# A two-helix minibinder against SlyA, mutant by mutant

The target is SlyA, a transcriptional regulator from Eubacteriales, and the sequence used may be one domain of it. Its binding site is mostly helical, with hydrophobic side chains interspersed among charged ones.

Target sequence: MQRSQQEEYIIRCFSLLANEIAIQGDLILPDITYRQWFLLAIIAKMPAKETHVQAIADMAGSSRQNVKKMLEALEVKGYVRMQPSSQDKRALSVKLTTKAKRYLNEQAASIAQWTQSLFANYNDEEVRQLLFLLVKLMDEIT

Starting binder, 66 residues: MSDEELDKLFWAFFFKRYKLKRAIRKLKRRIENGSPEEVKEAAKEVAEAYREYKETYRKVLEALQQ

The two are predicted to dock like this:
């Protein structure tokens, strides 16, 4: 198999894997989707002063419009609160509610177990090498 | 390195990557509609954000090569 064909198959696999991971995540997560959970997880790790809709979108690799729509749905369900930023009135500041922090804590074990199951047939070296190569590729496209 | 320290390196890498992208987007806007001074300042911001990002990238790769 030519190197260029391997590269094309790798790129295709990213799309297929992202979709399947989201589908499986939706099955194990109560109340919200995998992609909504992903946003909560990102916000939880960001500095509080930096959690604006555009910043969250950049971190998530999604459009501002898509991220805002998902955050509005999460706000209706009580997971986030959005308000104008005191530093830039045109920006929407986003904060996790107590409900969201509890949700992330309560689901942490099931997410970890599911993640481990995805790599059950991989040894430690394979996982480390895969992560190393993904980080390297992420830099190339940055 | 502890699992906690490695986690902090990864989040620093993701966060600095976002800050670089934000700085580049700001520079593009200043080129389109800013003064020469605003363009120069935005370019300095990109250069600093790039340096910080590459430092976090280097640290993550080094930690994974153990």
């Amino acid at each position: 198999m030519q190197r260029s064909q391997q590269e094309e198959y790798i790129i295709r696999c990213f799309s297929l894997l992202a979709n399947e991971i989201a589908i499986q995540g939706d099955l194990i997560l109560p109340d919200i989707t995998y992609r909504q959970w992903f946003l909560l997880a990102i916000i939880a790790k960001m500095p509080a002063k930096e959690t604006h809709v555009q910043a969250i979108a950049d971190m998530a690799g999604s459009s501002r419009q898509n991220v805002k729509k998902m955050l509005e749905a999460l706000e209706v369900k009580g997971y986030v609160r959005m308000q104008p930023s005191s530093q830039d009135k045109r920006a929407l500041s986003v904060k996790l509610t107590t409900k969201a922090k509890r949700y992330l804590n309560e689901q942490a074990a099931s997410i970890a177990q599911w993640t481990q199951s995805l790599f059950a047939n991989y040894n430690d070296e394979e996982v480390r090498q895969l992560l190393f190569l993904l980080v390297k590729l992420m830099d190339e496209i940055t | 390195m502890s699992d906690e320290e490695l986690d902090k390196l990864f989040w620093a890498f993701f966060f600095k990557r976002y800050k670089l992208k934000r700085a580049i987007r700001k520079l593009k806007r200043r080129i389109e509609n800013g003064s020469p001074e605003e363009v120069k300042e935005a370019a300095k911001e990109v250069a600093e954000a790039y340096r910080e990002y590459k430092e976090t990238y280097r640290k993550v790769l080094e930690a994974l090569q153990q």

One part of the site runs from SlyA's Ile42 to Met59 and meets the binder's first helix. The other runs from Arg128 to the terminal Thr142 and meets both binder helices. Every mutation is made in the binder, and each mutant is built on and compared with the running best, initially the starting design. All structures and outcomes here are computed predictions, not measurements, and real binding may differ.

## 1. Phe13Tyr + Lys54Met

What happens when Phe13Tyr + Lys54Met adds a hydroxyl to the first helix and removes a charge from the second? The pair is expected to reduce affinity and is dropped. Tyr13 keeps phenylalanine's contact with SlyA's Met138 but loses Val135, while Met54 only grazes SlyA's Asp139, formerly lysine's salt-bridge partner. The binder's Arg17 also stops packing against the target's Thr142. Either mutation could be responsible.

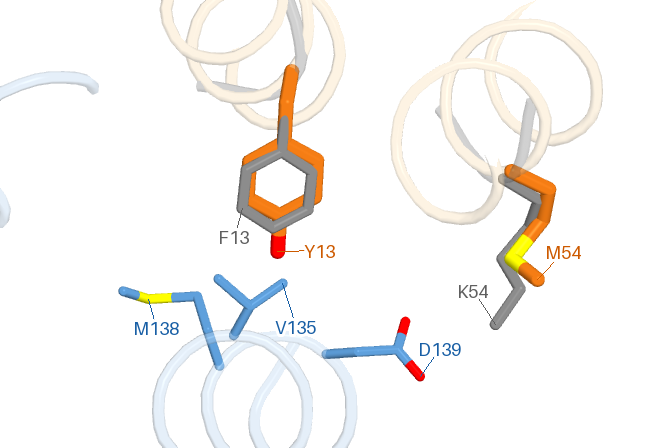
Phe13Tyr + Lys54Met near SlyA's Val135, Met138 and Asp139, with old side chains gray, new ones orange and target residues blue. In every panel, a dashed line is a polar contact in that particular model; the discussion ignores those that don't recur across predictions.

## 2. Arg25His

Can histidine stand in for arginine on the first helix, as in Arg25His? This mutant scores below the running best, so arginine stays. Arg25 forms a salt bridge with SlyA's Asp58, whereas His25 finds no lasting partner. Histidine is shorter and mostly uncharged, which probably makes it a poor match for that carboxylate.

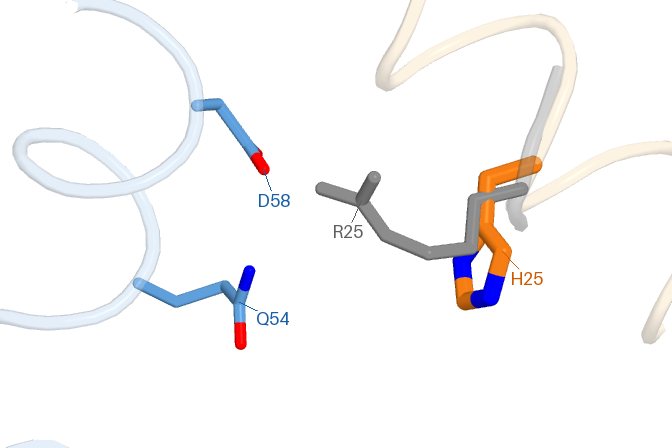
Arg25His with SlyA's Gln54 and Asp58.

## 3. Arg17Trp

How does a large ring fare near the end of the target chain, with Arg17Trp? Predicted affinity is about unchanged, and Arg17 remains. Both side chains lie against SlyA's Met138 and Thr142, but the hydrogen bond moves from Thr142 to the Met138 backbone. Other first-helix contacts shift: the binder's Phe15 trades SlyA's Glu50 for Lys45, Met46 and Met59, while its Phe10 and Trp11 lose the target's Val135 and Ile42, respectively. Gains and losses may cancel.

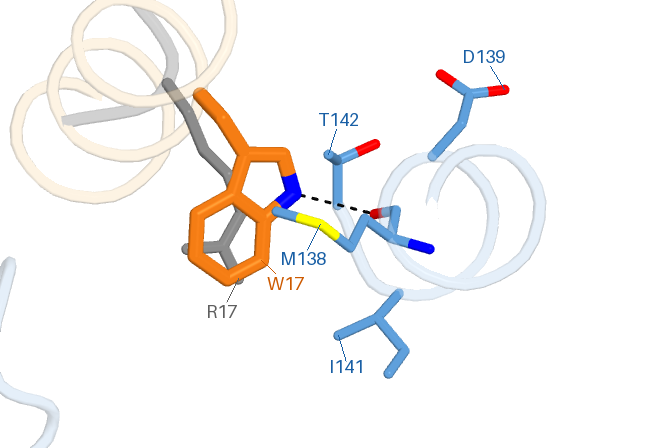
Arg17Trp with SlyA's Met138, Asp139, Ile141 and Thr142.

## 4. Leu20Ser

What does Leu20Ser do by making a first-helix side chain small and polar? It scores level with the running best and is not kept. Leucine only brushes SlyA's Thr142, so serine, with no stable contact, presumably gives up little. The binder's Arg17 gains a hydrogen bond to the target's Met138 backbone, without evident benefit.

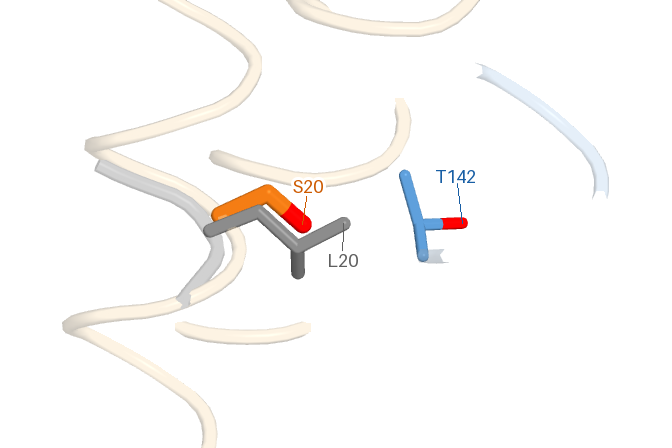
Leu20Ser beside SlyA's Thr142.

## 5. Leu61Ile

Does moving a side-chain branch matter, as Leu61Ile does on the second helix? Affinity is expected to stay about the same, and leucine is retained. Both isomers rest against SlyA's Phe132 and Val135, suggesting that this hydrophobic patch accepts either shape.

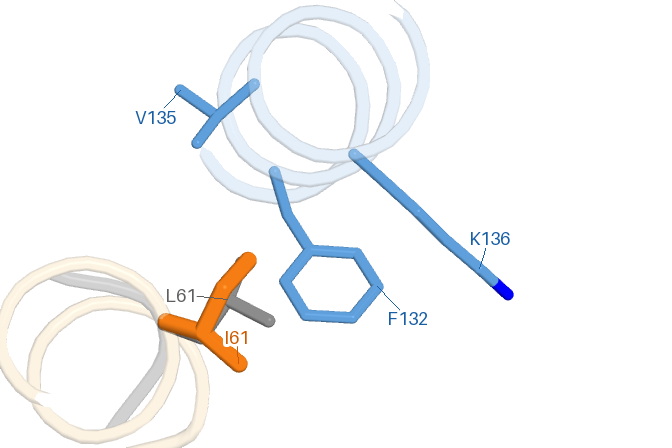
Leu61Ile with SlyA's Phe132, Val135 and Lys136.

## 6. Arg25Ile

What if Arg25Ile makes position 25 hydrophobic? The mutation is expected to reduce affinity and is discarded. Isoleucine holds no target contact, so the salt bridge to SlyA's Asp58 disappears, as does the one between the binder's Arg22 and SlyA's Glu50. Histidine and isoleucine both forfeit Asp58, making that loss the likely common cause.

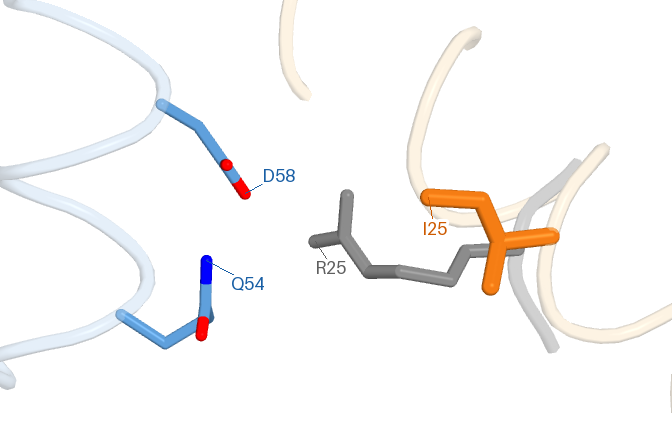
Arg25Ile with SlyA's Gln54 and Asp58.

## 7. Phe15Tyr

What is an extra hydroxyl worth in Phe15Tyr, on the first helix? The mutant scores on a par with the running best, which keeps Phe15. Either ring sits against SlyA's Pro47, but tyrosine hydrogen-bonds to its Glu50 where phenylalanine simply packs. The new bond may only repay the cost of taking polar groups out of water.

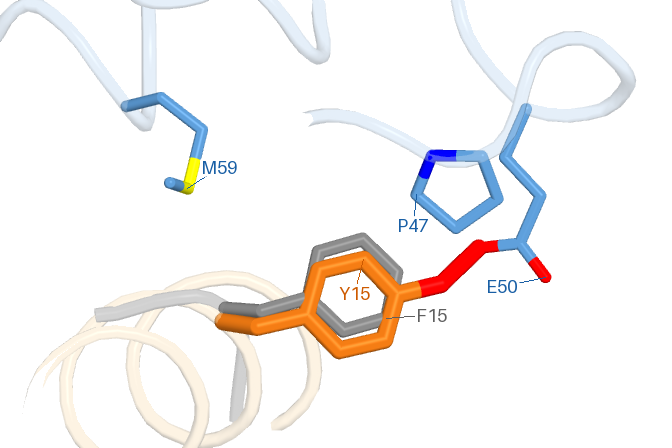
Phe15Tyr with SlyA's Pro47, Glu50 and Met59.

## 8. Glu55Lys + Glu62Ala

Suppose Glu55Lys + Glu62Ala makes the second helix more positive: what follows? Expected affinity hardly moves, and both glutamates stay. Neither position engages the target before or after, which probably explains the indifference. The binder's Arg25 picks up contact with SlyA's Gln54, to no apparent effect.

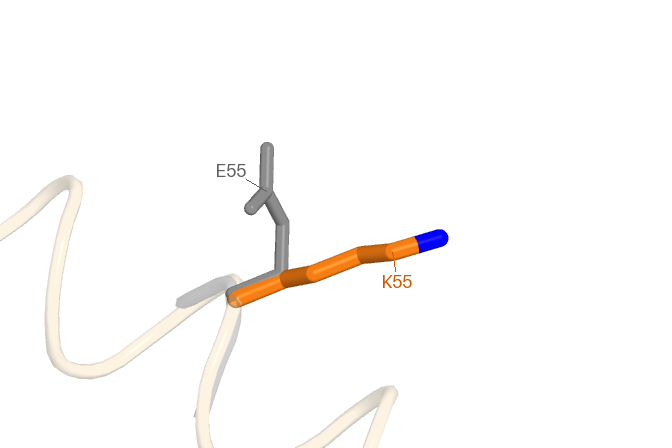
Glu55Lys, with no target residue near enough to be drawn.

## 9. Leu20Tyr

How does position 20 respond to an aromatic ring, in Leu20Tyr? This mutation is expected to enhance affinity, and the mutant becomes the running best. Tyrosine packs against SlyA's Thr142, which leucine scarcely reaches, although the binder's Tyr53 loses its packing with SlyA's Asp139. Since serine changes little here, leucine seems to contribute almost nothing, while the longer ring can make a useful contact.

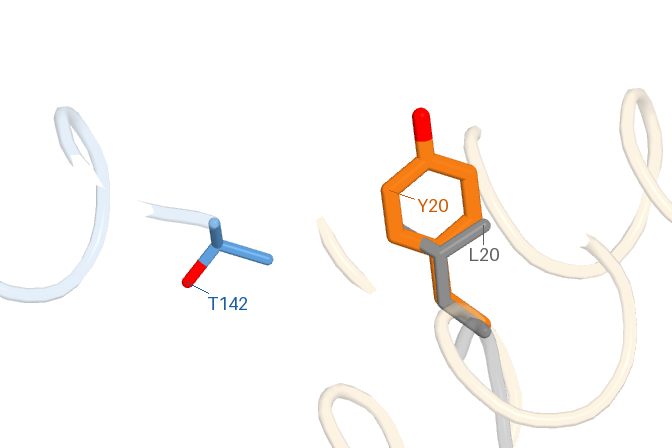
Leu20Tyr beside SlyA's Thr142.

## 10. Thr56Val

With Tyr20 in place, what comes of Thr56Val, a hydroxyl-to-methyl swap on the second helix? It scores much like the running best and is left behind. Neither of these similarly shaped residues has a persistent contact with SlyA, so the interface probably has little to gain or lose.

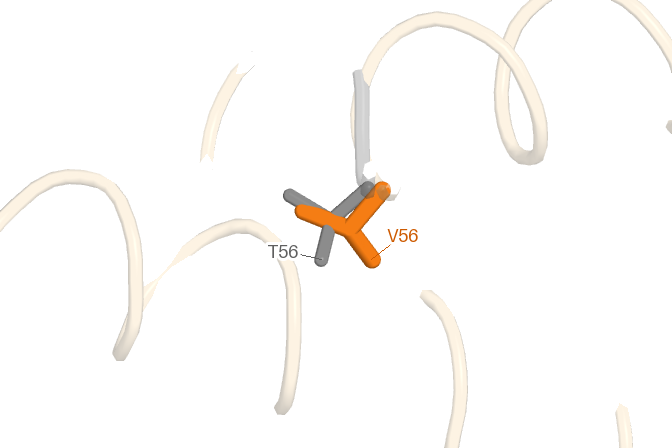
Thr56Val, with no target residue close enough to show.

## 11. Leu64Glu

How does a negative charge fare near the end of the second helix, with Leu64Glu? The mutant scores below the running best, and leucine stays. Leu64 packs against SlyA's Leu131 and Phe132. Glutamate keeps Phe132 and forms a salt bridge with SlyA's Arg128, but gives up Leu131. The binder's Phe14 and Leu61 also lose the target's Met138 and Val135, respectively. The new ion pair apparently cannot make up for the lost hydrophobic packing.

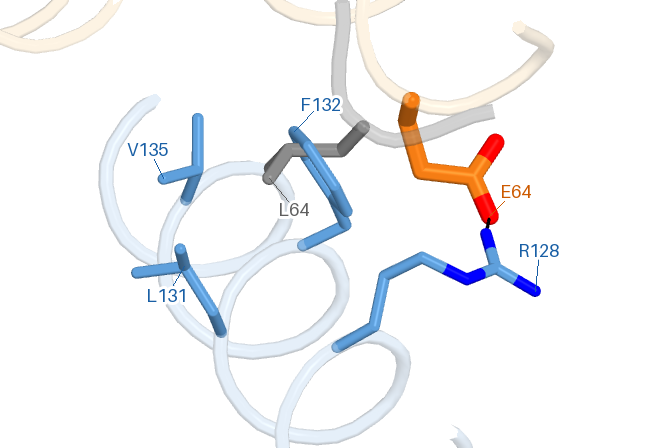
Leu64Glu with SlyA's Arg128, Leu131, Phe132 and Val135.

## 12. Leu61Met

Does a longer, more flexible side chain change things, as in Leu61Met? No real change in affinity is predicted, so Leu61 remains. Methionine preserves the contacts with SlyA's Phe132 and Val135 and also reaches its Lys136. As with isoleucine, covering the hydrophobic patch appears to be enough.

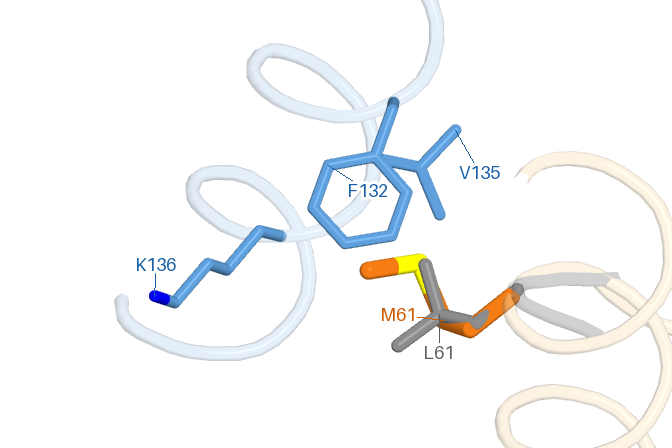
Leu61Met with SlyA's Phe132, Val135 and Lys136.

## 13. Tyr18Ala + Arg22Ser

What happens when Tyr18Ala + Arg22Ser shrinks two side chains a turn apart on the first helix? The pair scores above the running best, and both mutations are carried forward. Ala18 retains tyrosine's contacts with SlyA's Asp58 and Met59 but loses Ala55. Ser22 gives up arginine's salt bridge to SlyA's Glu50 and merely skims Asp58.

Meanwhile, the binder's Phe14 and Phe15 gain packing against the target's Met59, and its Arg25 against the target's Gln54. Removing bulk may let the helix settle more snugly, but neither mutation is tested alone, so neither can claim the credit.

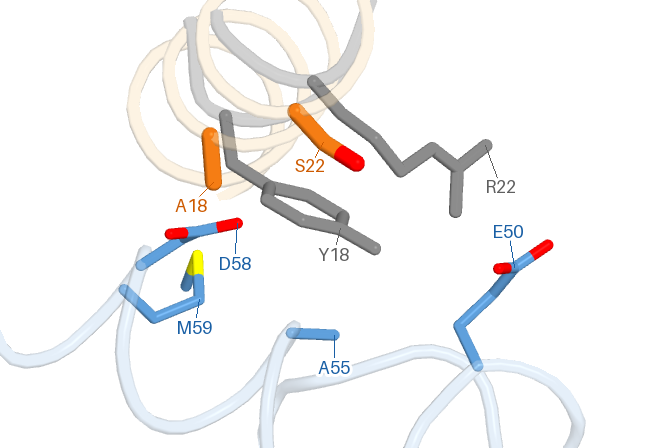
Tyr18Ala + Arg22Ser with SlyA's Glu50, Ala55, Asp58 and Met59.

## 14. Tyr57Glu

What does Tyr57Glu bring by replacing a second-helix ring with an acid? It is expected to reduce affinity and is rejected. Tyrosine lies across SlyA's Val135, Lys136 and Asp139, whereas glutamate touches only Asp139, bringing like charges together. Lost packing and repulsion probably both contribute.

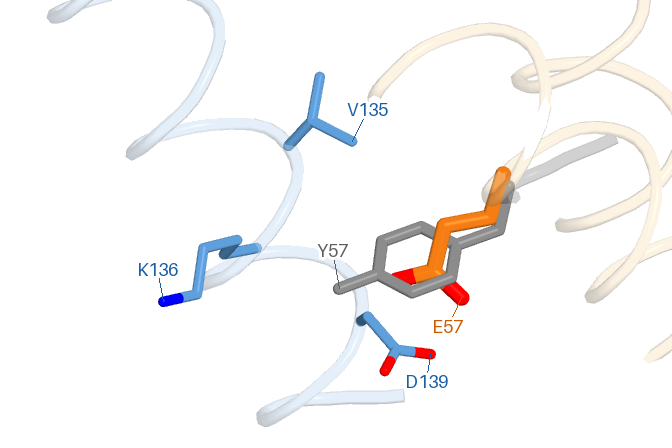
Tyr57Glu with SlyA's Val135, Lys136 and Asp139.

## 15. Phe10Met

And if Phe10Met exchanges a rigid ring for a flexible chain early in the first helix? The change is expected to enhance affinity, so Met10 joins the running best. Phenylalanine packs against SlyA's Leu131 and Val135, while methionine touches them only lightly. The contacts do not explain the improvement.

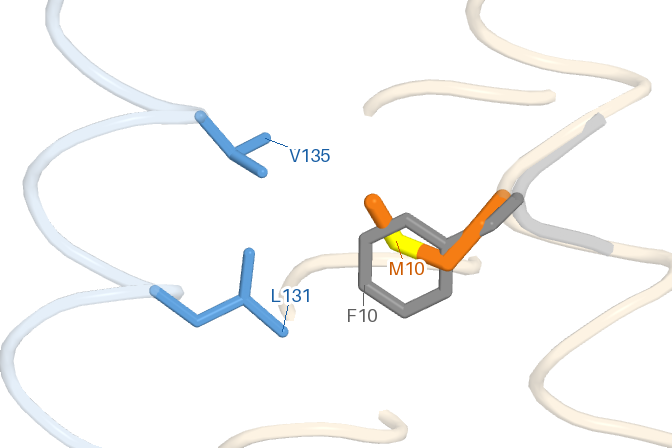
Phe10Met with SlyA's Leu131 and Val135.

## 16. Lys16Arg + Tyr50Lys

How does Lys16Arg + Tyr50Lys, with a mutation on each helix, compare? It roughly ties with the running best and is not adopted. Neither position makes steady contact with SlyA in either form, consistent with that result. The binder's Trp11 loses the target's Ile42 without a clear penalty.

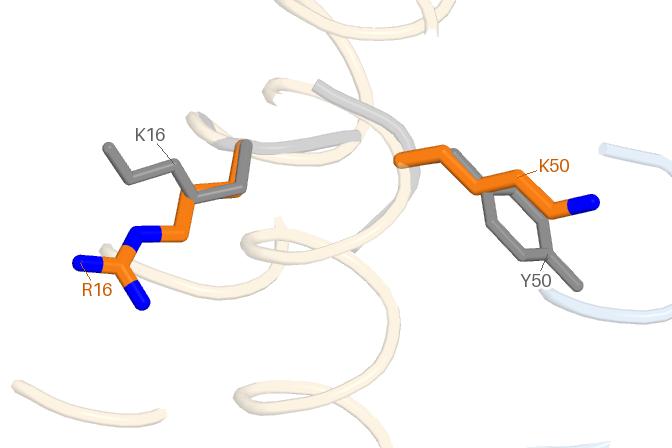
Lys16Arg + Tyr50Lys, with no target residue near enough to appear.

## 17. Leu61Ile

What does Leu61Ile do now that the first helix has changed? Again predicted affinity holds steady, and leucine stays. Isoleucine covers SlyA's Phe132 and Val135 as leucine does, and the binder's Met10 makes firmer contact with that same valine. The tolerance at position 61 thus holds in both backgrounds.

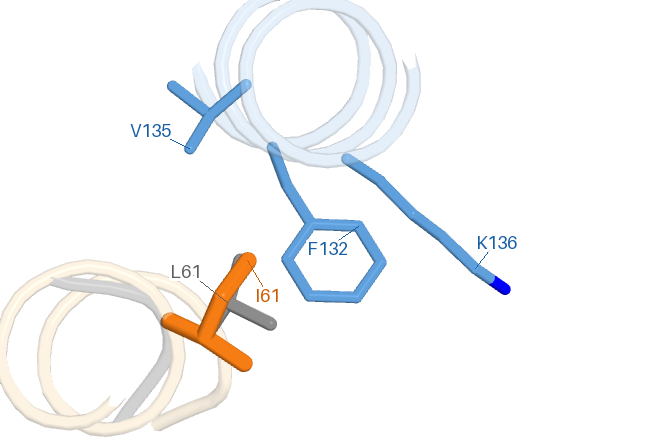
Leu61Ile beside SlyA's Phe132, Val135 and Lys136.

## 18. Val60Leu

What difference does an extra carbon make on the second helix, in Val60Leu? The mutant scores about even with the running best, which keeps valine. Both residues contact SlyA's Val135. With leucine, the binder's Met10 packs against the target's Leu131 and Val135, and the binder's Leu64 also reaches that valine. Additional contacts evidently need not raise predicted affinity.

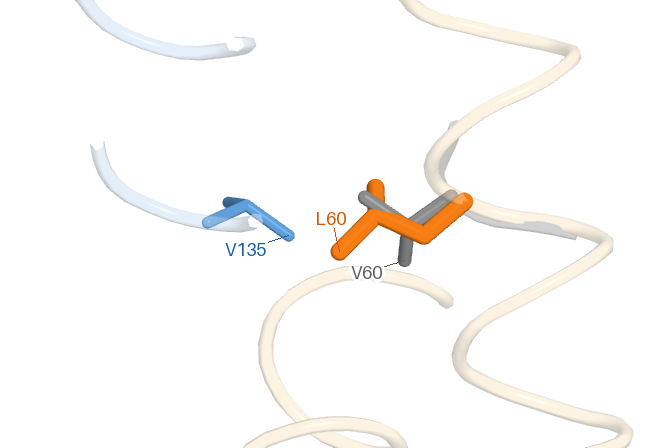
Val60Leu beside SlyA's Val135.

## The resulting design

The overall best carries Phe10Met + Tyr18Ala + Leu20Tyr + Arg22Ser. It scores far above the starting design, and its interface is predicted with confidence.

Final sequence: MSDEELDKLMWAFFFKRAKYKSAIRKLKRRIENGSPEEVKEAAKEVAEAYREYKETYRKVLEALQQ

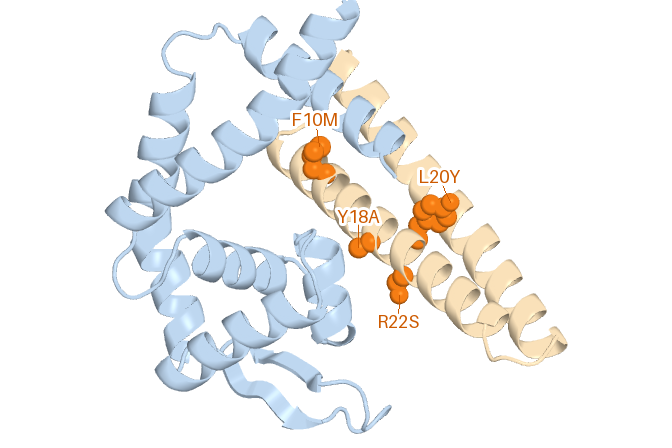
The final complex, with SlyA pale blue, the binder pale orange and side chains that differ from the start as orange spheres.

## What does SlyA want from a binder?

Along SlyA's C-terminal helix, the predictions favor hydrophobic coverage. The binder's Phe13, Phe14, Tyr57, Val60, Leu61 and Leu64 together cover the target's Leu131, Phe132, Val135 and Met138. Binder position 61 accepts leucine, isoleucine or methionine, and position 60 valine or leucine. Methionine is preferred to phenylalanine at 10, for unclear reasons, and tyrosine at 20 extends the packing onto SlyA's Thr142.

On the other part of the site, the favored design sets Trp11, Phe14 and Phe15 around SlyA's Met59, with small residues at binder positions 18 and 22, tested only as a pair. Among its salt bridges, the one from Arg25 to SlyA's Asp58 has the best support. The binder's Asp7, Lys19 and Lys54 also pair with the target's Lys45, Glu50 and Asp139, respectively, though no mutant isolates their worth.

The predictions argue against giving up arginine at binder position 25, combining Phe13Tyr with Lys54Met, or putting glutamate at 57 or 64, even where it can form a salt bridge. Mutations away from the interface make little predicted difference.